# Mutational analysis of a nanobody designed against a CopZ zinc binding domain-containing protein

Target, a CopZ zinc binding domain-containing protein from Bacillales (possibly one domain of it): MKIITLKSMLKPSVLDSLNPSLTHYFYSTKDCDVVYFDTEKKLYLKSEVKVSVHQKDDSSTVPVCYCFSWTKEKIKKYEEQELSPKPLEHIRVNVKADRCGCEVNNPQGSCCMGYVTKYIKSF

Starting nanobody: QVQLQESGGGLVQAGGSLRLTCALSERTLGIDVVGWFRQPPGKEREFVASLFWSDGGTHYTDSVKGRFTISRDNAENTLYLQMNSLKTEDTAVYYCAAYRVVRSRRPTLESYWGQGTQVTVSS

The two are predicted to dock like this:
């Protein structure tokens, strides 16, 4: 993953230990506190990340789309009550307009569209 | 124990191709990331490519993007590196590596390395 994601997501208290020349990985396993690790065995835990990581936290109030502030709770409300804008349309329009900052807002550093699509289909 | 053995190295002319193979032991189910590193003559070991074992997600250093492809064969517990359009600067000892997050209250990262295989690209 890109180093800008780690620089953006890690708390200031651990940035001085970041080695920007190494490769870093996002670790998505739910029942483990590890969020990132590098190729020289440095680990970063969820307590060292600025935001709640939705892969580690099942709360409906944690964002699943960080750029545009969609939580599971908000997505479910908008889908069930047929509110505007529709979650996927809102995300899609803003991504097409180049407003998405996933690399600096999302702990995973990637697009949320796949997860949001899967979540809506589970209704 | 996880054990890794590389093969497929050799001498090749610039513009040519090689396919490296890394055989992993039968205990690969605990492995989170596998990949290739290389050590050019007189330089430090550097990252080449990696693959998440669980979902097949890949990552490449910029200098090899579009030329190298990492892949796996789960039936044979084998990792491959297809190297096309080889350049003299690709000359190095290539190492296979595997990483495992040891899940506990205080997680750690374990790494495992092969012995290396020489790749020499002549002009």

The site centres on target strands carrying Tyr25, Tyr27 and Phe37, bordered by loop residues including Thr23, Cys32, Val34 and Thr39 to Lys41. The binder meets it with all three complementarity-determining regions (CDRs) and part of its framework. Numbering is sequential along each chain and follows no antibody scheme.

All structures and binding effects described here are computed predictions, not measurements. Each trial mutates the best binder so far, called the parent, and is compared with it.

## Trial 1

Ser111 in CDR3 grazes target Lys41. Introducing Ser111 to Glu decreases predicted affinity. No reliable pose emerges; the longer side chain may fit poorly despite a charge complementary to lysine.

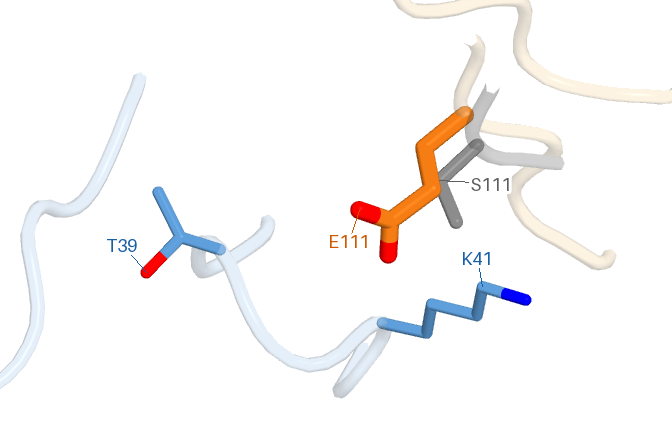
Ser111 to Glu, with the old side chain gray, the new one orange, and target Thr39 and Lys41 blue. Throughout, dashed lines are the polar contacts of just the one model drawn; the text follows the consensus of the predictions, so the two can differ.

## Trial 2

Leu109 to Ser and Ser111 to Arg both alter CDR3, where Leu109 rests against target Phe37 and Lys41 and Ser111 brushes that lysine. Predicted binding is greatly reduced, and the binder's placement is uncertain. Lost hydrophobic packing or repulsion between arginine and lysine could be responsible.

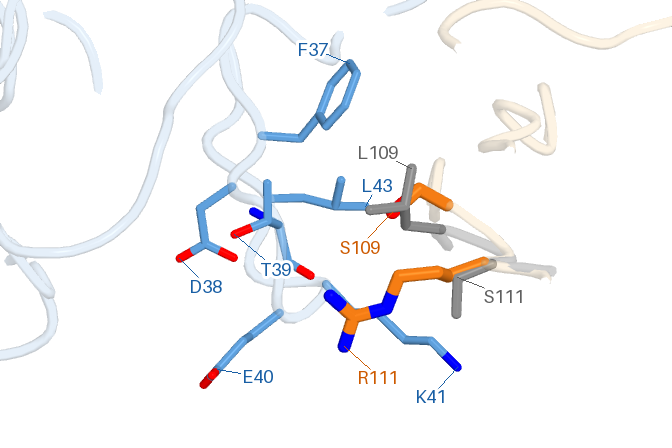
Leu109 to Ser and Ser111 to Arg, overlaid on the parent's pose near target Phe37 and Lys41.

## Trial 3

Val33 in CDR1 contacts target Tyr25 and Phe37, while Thr108 in CDR3 just reaches target Leu43. Introduce Val33 to Arg with Thr108 to Tyr, and the result is a predicted decline in binding. No dependable pose results. Arginine may suit the aromatic patch poorly, but neither mutation is isolated.

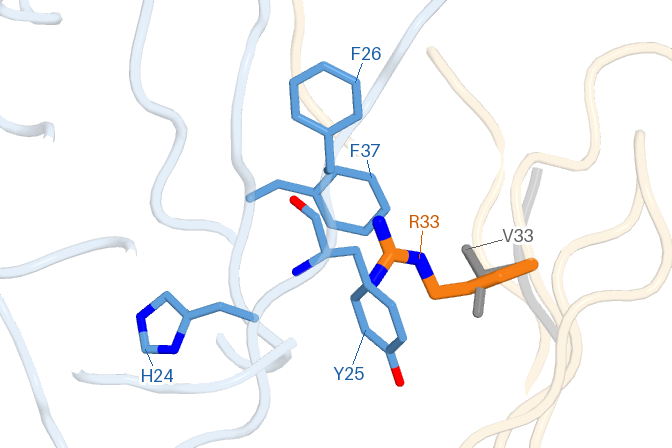
Val33 to Arg, overlaid on the parent's pose near target Tyr25 and Phe37.

## Trial 4

Ser111 to Leu replaces the serine at the edge of target Lys41 with a hydrophobic residue. The mutation lowers computed affinity and leaves the pose unsettled. Since glutamate is also unfavorable, size may matter more than charge here.

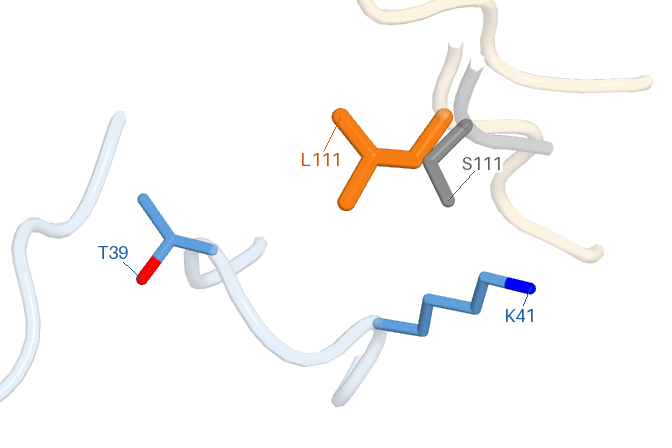
Ser111 to Leu beside target Thr39 and Lys41.

## Trial 5

Asp32 in CDR1 lies against target Tyr27, and His59 in CDR2 skims target Met1 and Thr23. After Asp32 to Phe and His59 to Ser, predicted binding is essentially unchanged, so the parent stays.

Neither new residue holds a steady contact. The backbone of binder Ile31 gains a hydrogen bond to target Tyr27, and binder Phe52 gains packing against target Tyr27 and Ser28. Contacts lost by binder Tyr99, Val101 and Arg103 may offset these gains.

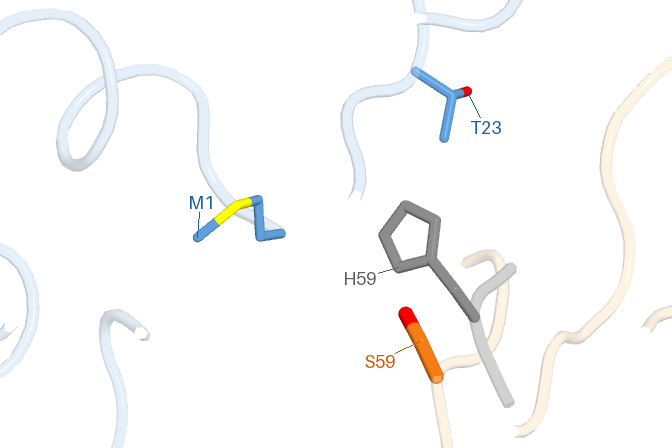
His59 to Ser beside target Met1 and Thr23.

## Trial 6

Phe52 in CDR2 contacts target Tyr25, and Val101 in CDR3 sits among target Tyr27, Val34 and Phe37. Combining Phe52 to Trp with Val101 to Tyr gives a steep decline in predicted binding, without a credible pose. Either larger side chain could crowd the interface, with the closely surrounded position 101 a plausible source.

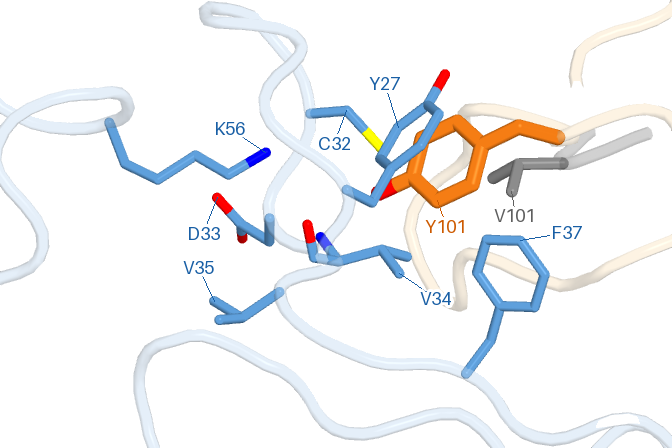
Val101 to Tyr, overlaid on the parent's pose near target Tyr27, Val34 and Phe37.

## Trial 7

Thr108 to Ser removes a methyl group from a residue in marginal contact with target Leu43. The mutation leaves predicted affinity about the same and is not kept. Serine makes the same light contact, suggesting that the methyl contributes little.

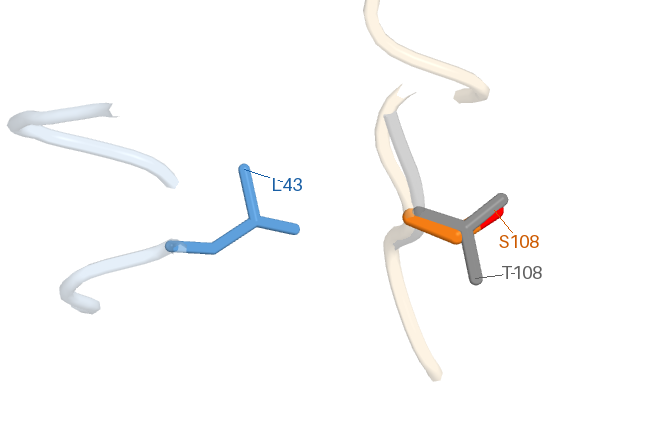
Thr108 to Ser beside target Leu43.

## Trial 8

Binder Val34, in CDR1, has no consistent contact with the target. After Val34 to Ala, predicted binding improves, and this variant becomes the parent. Alanine also lacks a steady contact, so direct interactions do not explain the gain. A smaller side chain may let CDR1 settle differently.

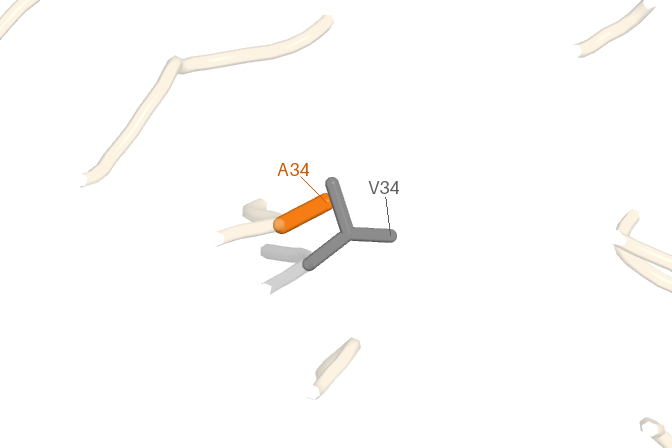
Binder Val34 to Ala, with no target residue close enough to draw.

## Trial 9

In this parent, Asp32 contacts target Tyr27, and Tyr99 in CDR3 lies against target Tyr25, Phe37 and Thr39. Introduce Asp32 to Ile with Tyr99 to Ser, and computed binding falls sharply. The binder cannot be placed reliably. Serine may be too short to replace the tyrosine's packing, although isoleucine could also contribute.

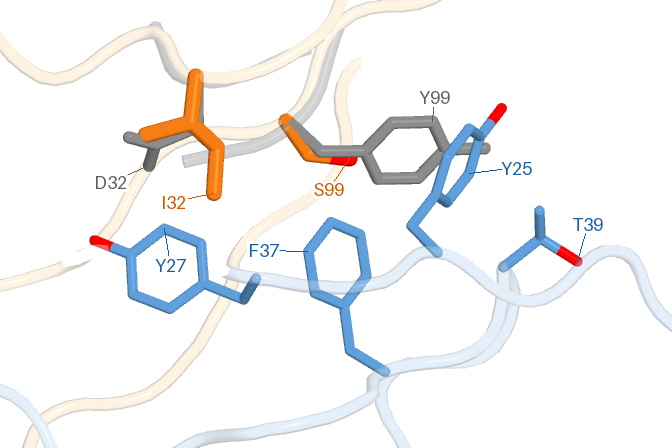
Tyr99 to Ser and Asp32 to Ile, overlaid on the parent's pose near target Tyr25, Tyr27, Phe37 and Thr39.

## Trial 10

Ser50 in CDR2 sits against target Tyr25. Introducing Ser50 to Ile greatly decreases predicted affinity. No clear pose is obtained, possibly because the space beside the ring cannot hold a larger, branched side chain.

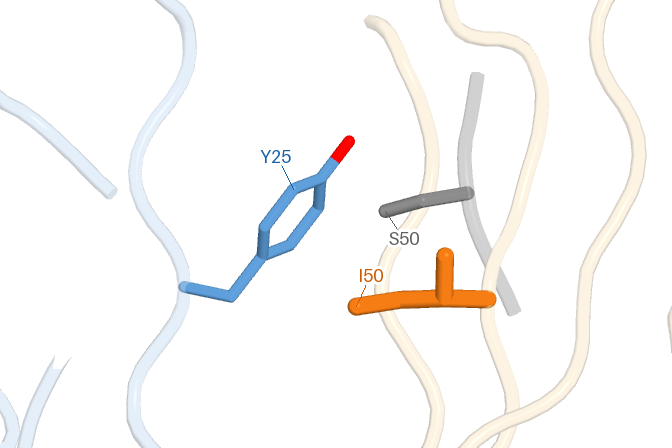
Ser50 to Ile beside target Tyr25.

## Trial 11

Val101 to Phe changes only the residue nestled among target Tyr27, Val34 and Phe37. Modelled binding is much reduced, with an uncertain pose. Together with trial 6, this suggests that the space accommodates valine but not an aromatic ring.

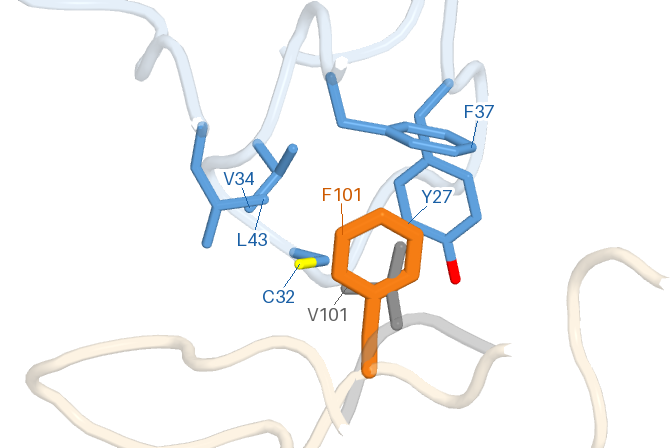
Val101 to Phe among target Tyr27, Val34 and Phe37.

## Trial 12

Tyr99 to Gln replaces the ring contacting target Tyr25, Phe37 and Thr39 with a flexible amide. The result is an improvement in predicted binding, and the mutation joins Ala34 in the parent.

Gln99 retains packing against target Phe37 and Thr39. Binder Ser111 and framework Trp113 gain hydrogen bonds to the target Thr39 backbone, and Ser111 also meets target Glu40. The slimmer glutamine may allow a closer approach to this loop.

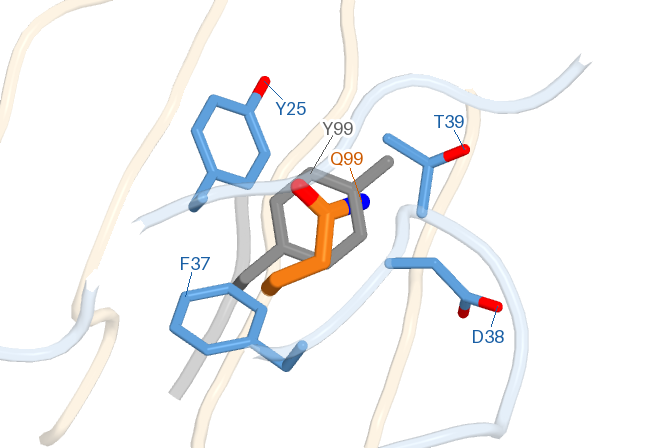
Tyr99 to Gln beside target Tyr25, Phe37 and Thr39.

## Trial 13

Binder Thr108 still only grazes target Leu43. Introducing Thr108 to Pro sharply decreases computed affinity and yields no trustworthy pose. Because serine is tolerated, the likely cause lies in the backbone, where proline restricts rotation and removes an amide hydrogen.

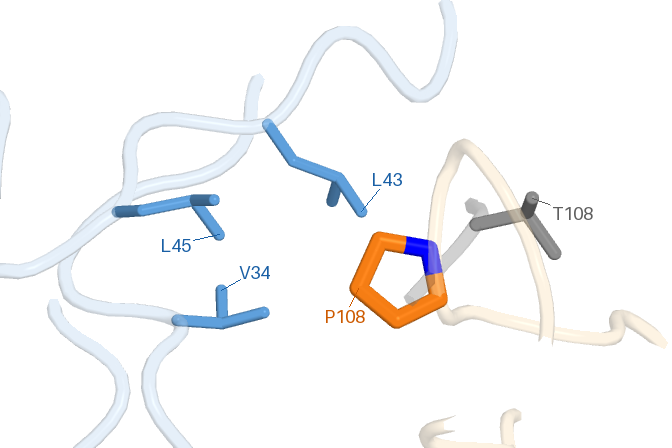
Thr108 to Pro near target Val34, Leu43 and Leu45.

## Trial 14

Binder Asp32 now hydrogen-bonds to target Tyr27 as well as resting against it. After Asp32 to Asn, predicted binding is greatly reduced, and the pose is poorly defined. The carboxylate may be the better acceptor for the tyrosine hydroxyl. Any such need seems to depend on context, since an earlier parent tolerates phenylalanine here alongside His59 to Ser.

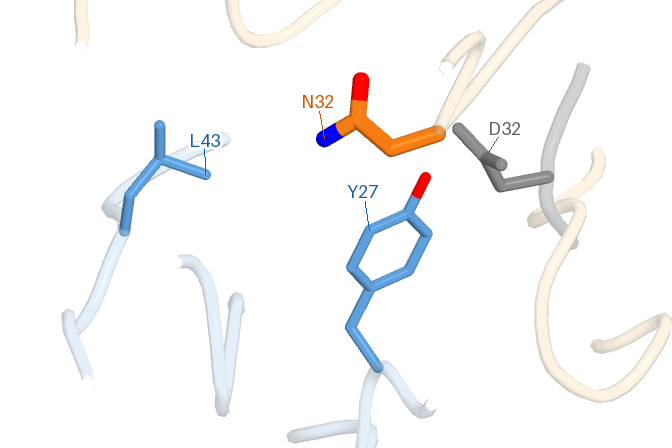
Asp32 to Asn with target Tyr27 and Leu43.

## Trial 15

Binder Ser111 hydrogen-bonds to the target Thr39 backbone and contacts target Glu40. Introduce Ser111 to Thr, and predicted binding declines. Threonine bonds to the target Glu40 backbone instead, and binder Trp113 loses its bond to target Thr39. The added methyl probably shifts the fit against this loop.

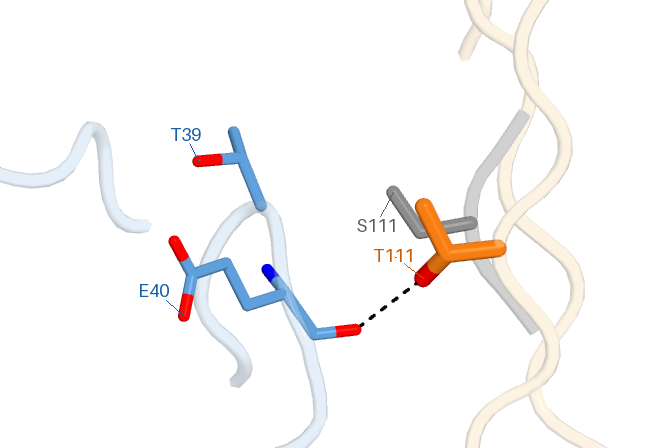
Ser111 to Thr beside target Thr39 and Glu40.

## Trial 16

Phe52 to Leu removes a ring that lies against target Tyr25. The mutation decreases predicted affinity.

Leucine still contacts that tyrosine, binder Ser50 and His59 gain interactions with it, and binder Gln99 bonds to the target Asp38 backbone. However, binder Phe37 loses contact with target Thr23, and binder Ser111 releases target Thr39 and Glu40. The smaller residue may seat the binder less favorably.

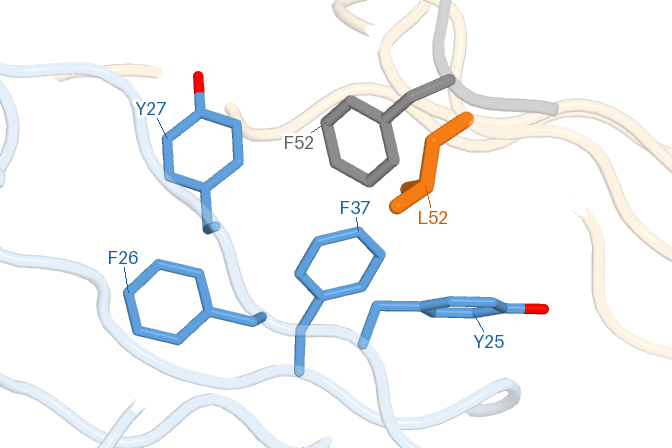
Phe52 to Leu beside target Tyr25, Tyr27 and Phe37.

## Trial 17

Arg103 in CDR3 hydrogen-bonds to target Tyr27 and contacts target Thr29 and Cys32, while binder Leu109 meets target Phe37 and Lys41. After Arg103 to Tyr and Leu109 to Gln, modelled binding is far weaker, with no convincing pose. As in trial 2, a polar residue at 109 may sacrifice hydrophobic packing, but neither trial separates that effect.

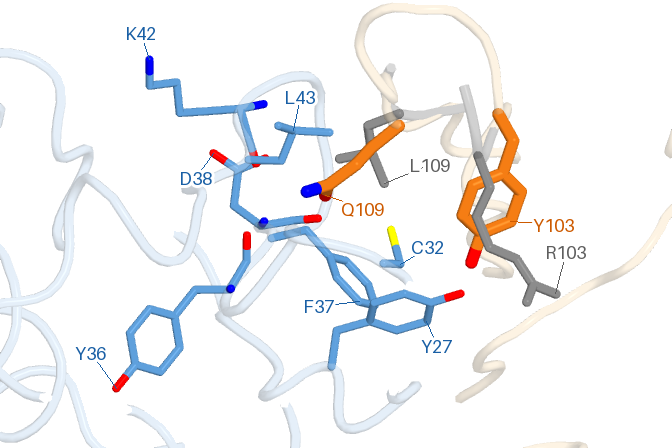
Leu109 to Gln and Arg103 to Tyr, overlaid on the parent's pose near target Tyr27, Cys32 and Phe37.

## Trial 18

Phe52 to Trp and Asp55 to Glu both alter CDR2, where Phe52 contacts target Tyr25 and Asp55 has no stable target contact. The pair improves predicted binding and is carried forward.

Trp52 spans target Tyr25, Tyr27 and Phe37, whereas Glu55 remains without a steady partner. Broader aromatic packing is a plausible explanation, although neither mutation is tested alone. The loss with tryptophan in trial 6 may therefore reflect the accompanying Tyr101.

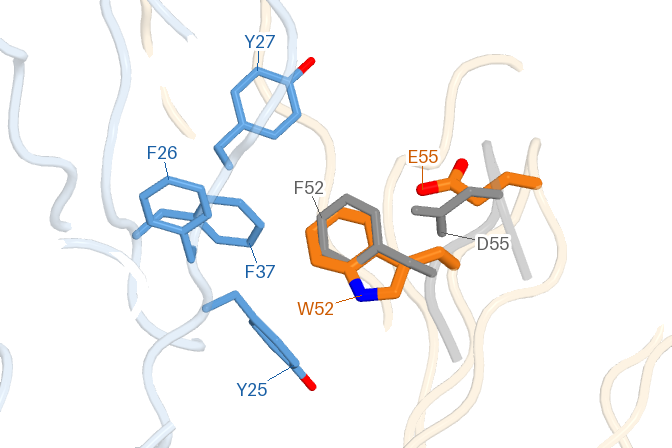
Phe52 to Trp and Asp55 to Glu, with target Tyr25, Tyr27 and Phe37.

## Final design and interface preferences

The best design carries Val34 to Ala, Phe52 to Trp, Asp55 to Glu and Tyr99 to Gln. Its predicted binding is far better than that of the starting nanobody, and its interface is modelled with confidence.

Final nanobody: QVQLQESGGGLVQAGGSLRLTCALSERTLGIDVAGWFRQPPGKEREFVASLWWSEGGTHYTDSVKGRFTISRDNAENTLYLQMNSLKTEDTAVYYCAAQRVVRSRRPTLESYWGQGTQVTVSS

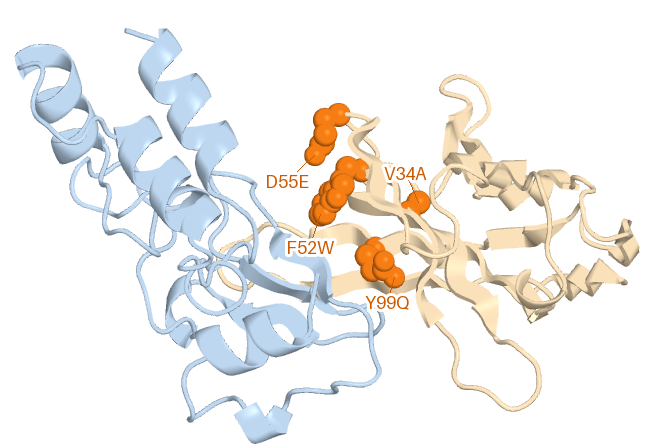
The final complex, with the target pale blue, the binder pale orange and the mutated side chains as orange spheres.

The predictions favor closely fitted hydrophobic cover over target Tyr25, Tyr27 and Phe37. On the binder, this means a large aromatic at 52, compact valines at 33 and 101, a small serine at 50 and leucine at 109, although the evidence for 33 and 109 comes from paired mutations. Around this core, binder Asp32 hydrogen-bonds to target Tyr27, binder Arg103 contacts target Cys32, and binder Pro107 meets target Val34 and Leu45.

At the target Thr39 loop, the predictions favor hydrogen bonds to the backbone, supplied by binder Gln99, Ser111 and Trp113. Alanine is preferred to valine at binder position 34, apparently through an indirect effect. The binder changes to avoid are aromatic rings at 101, branched bulk at 50, residues larger than serine at 111, proline at 108, leucine at 52 and asparagine at 32.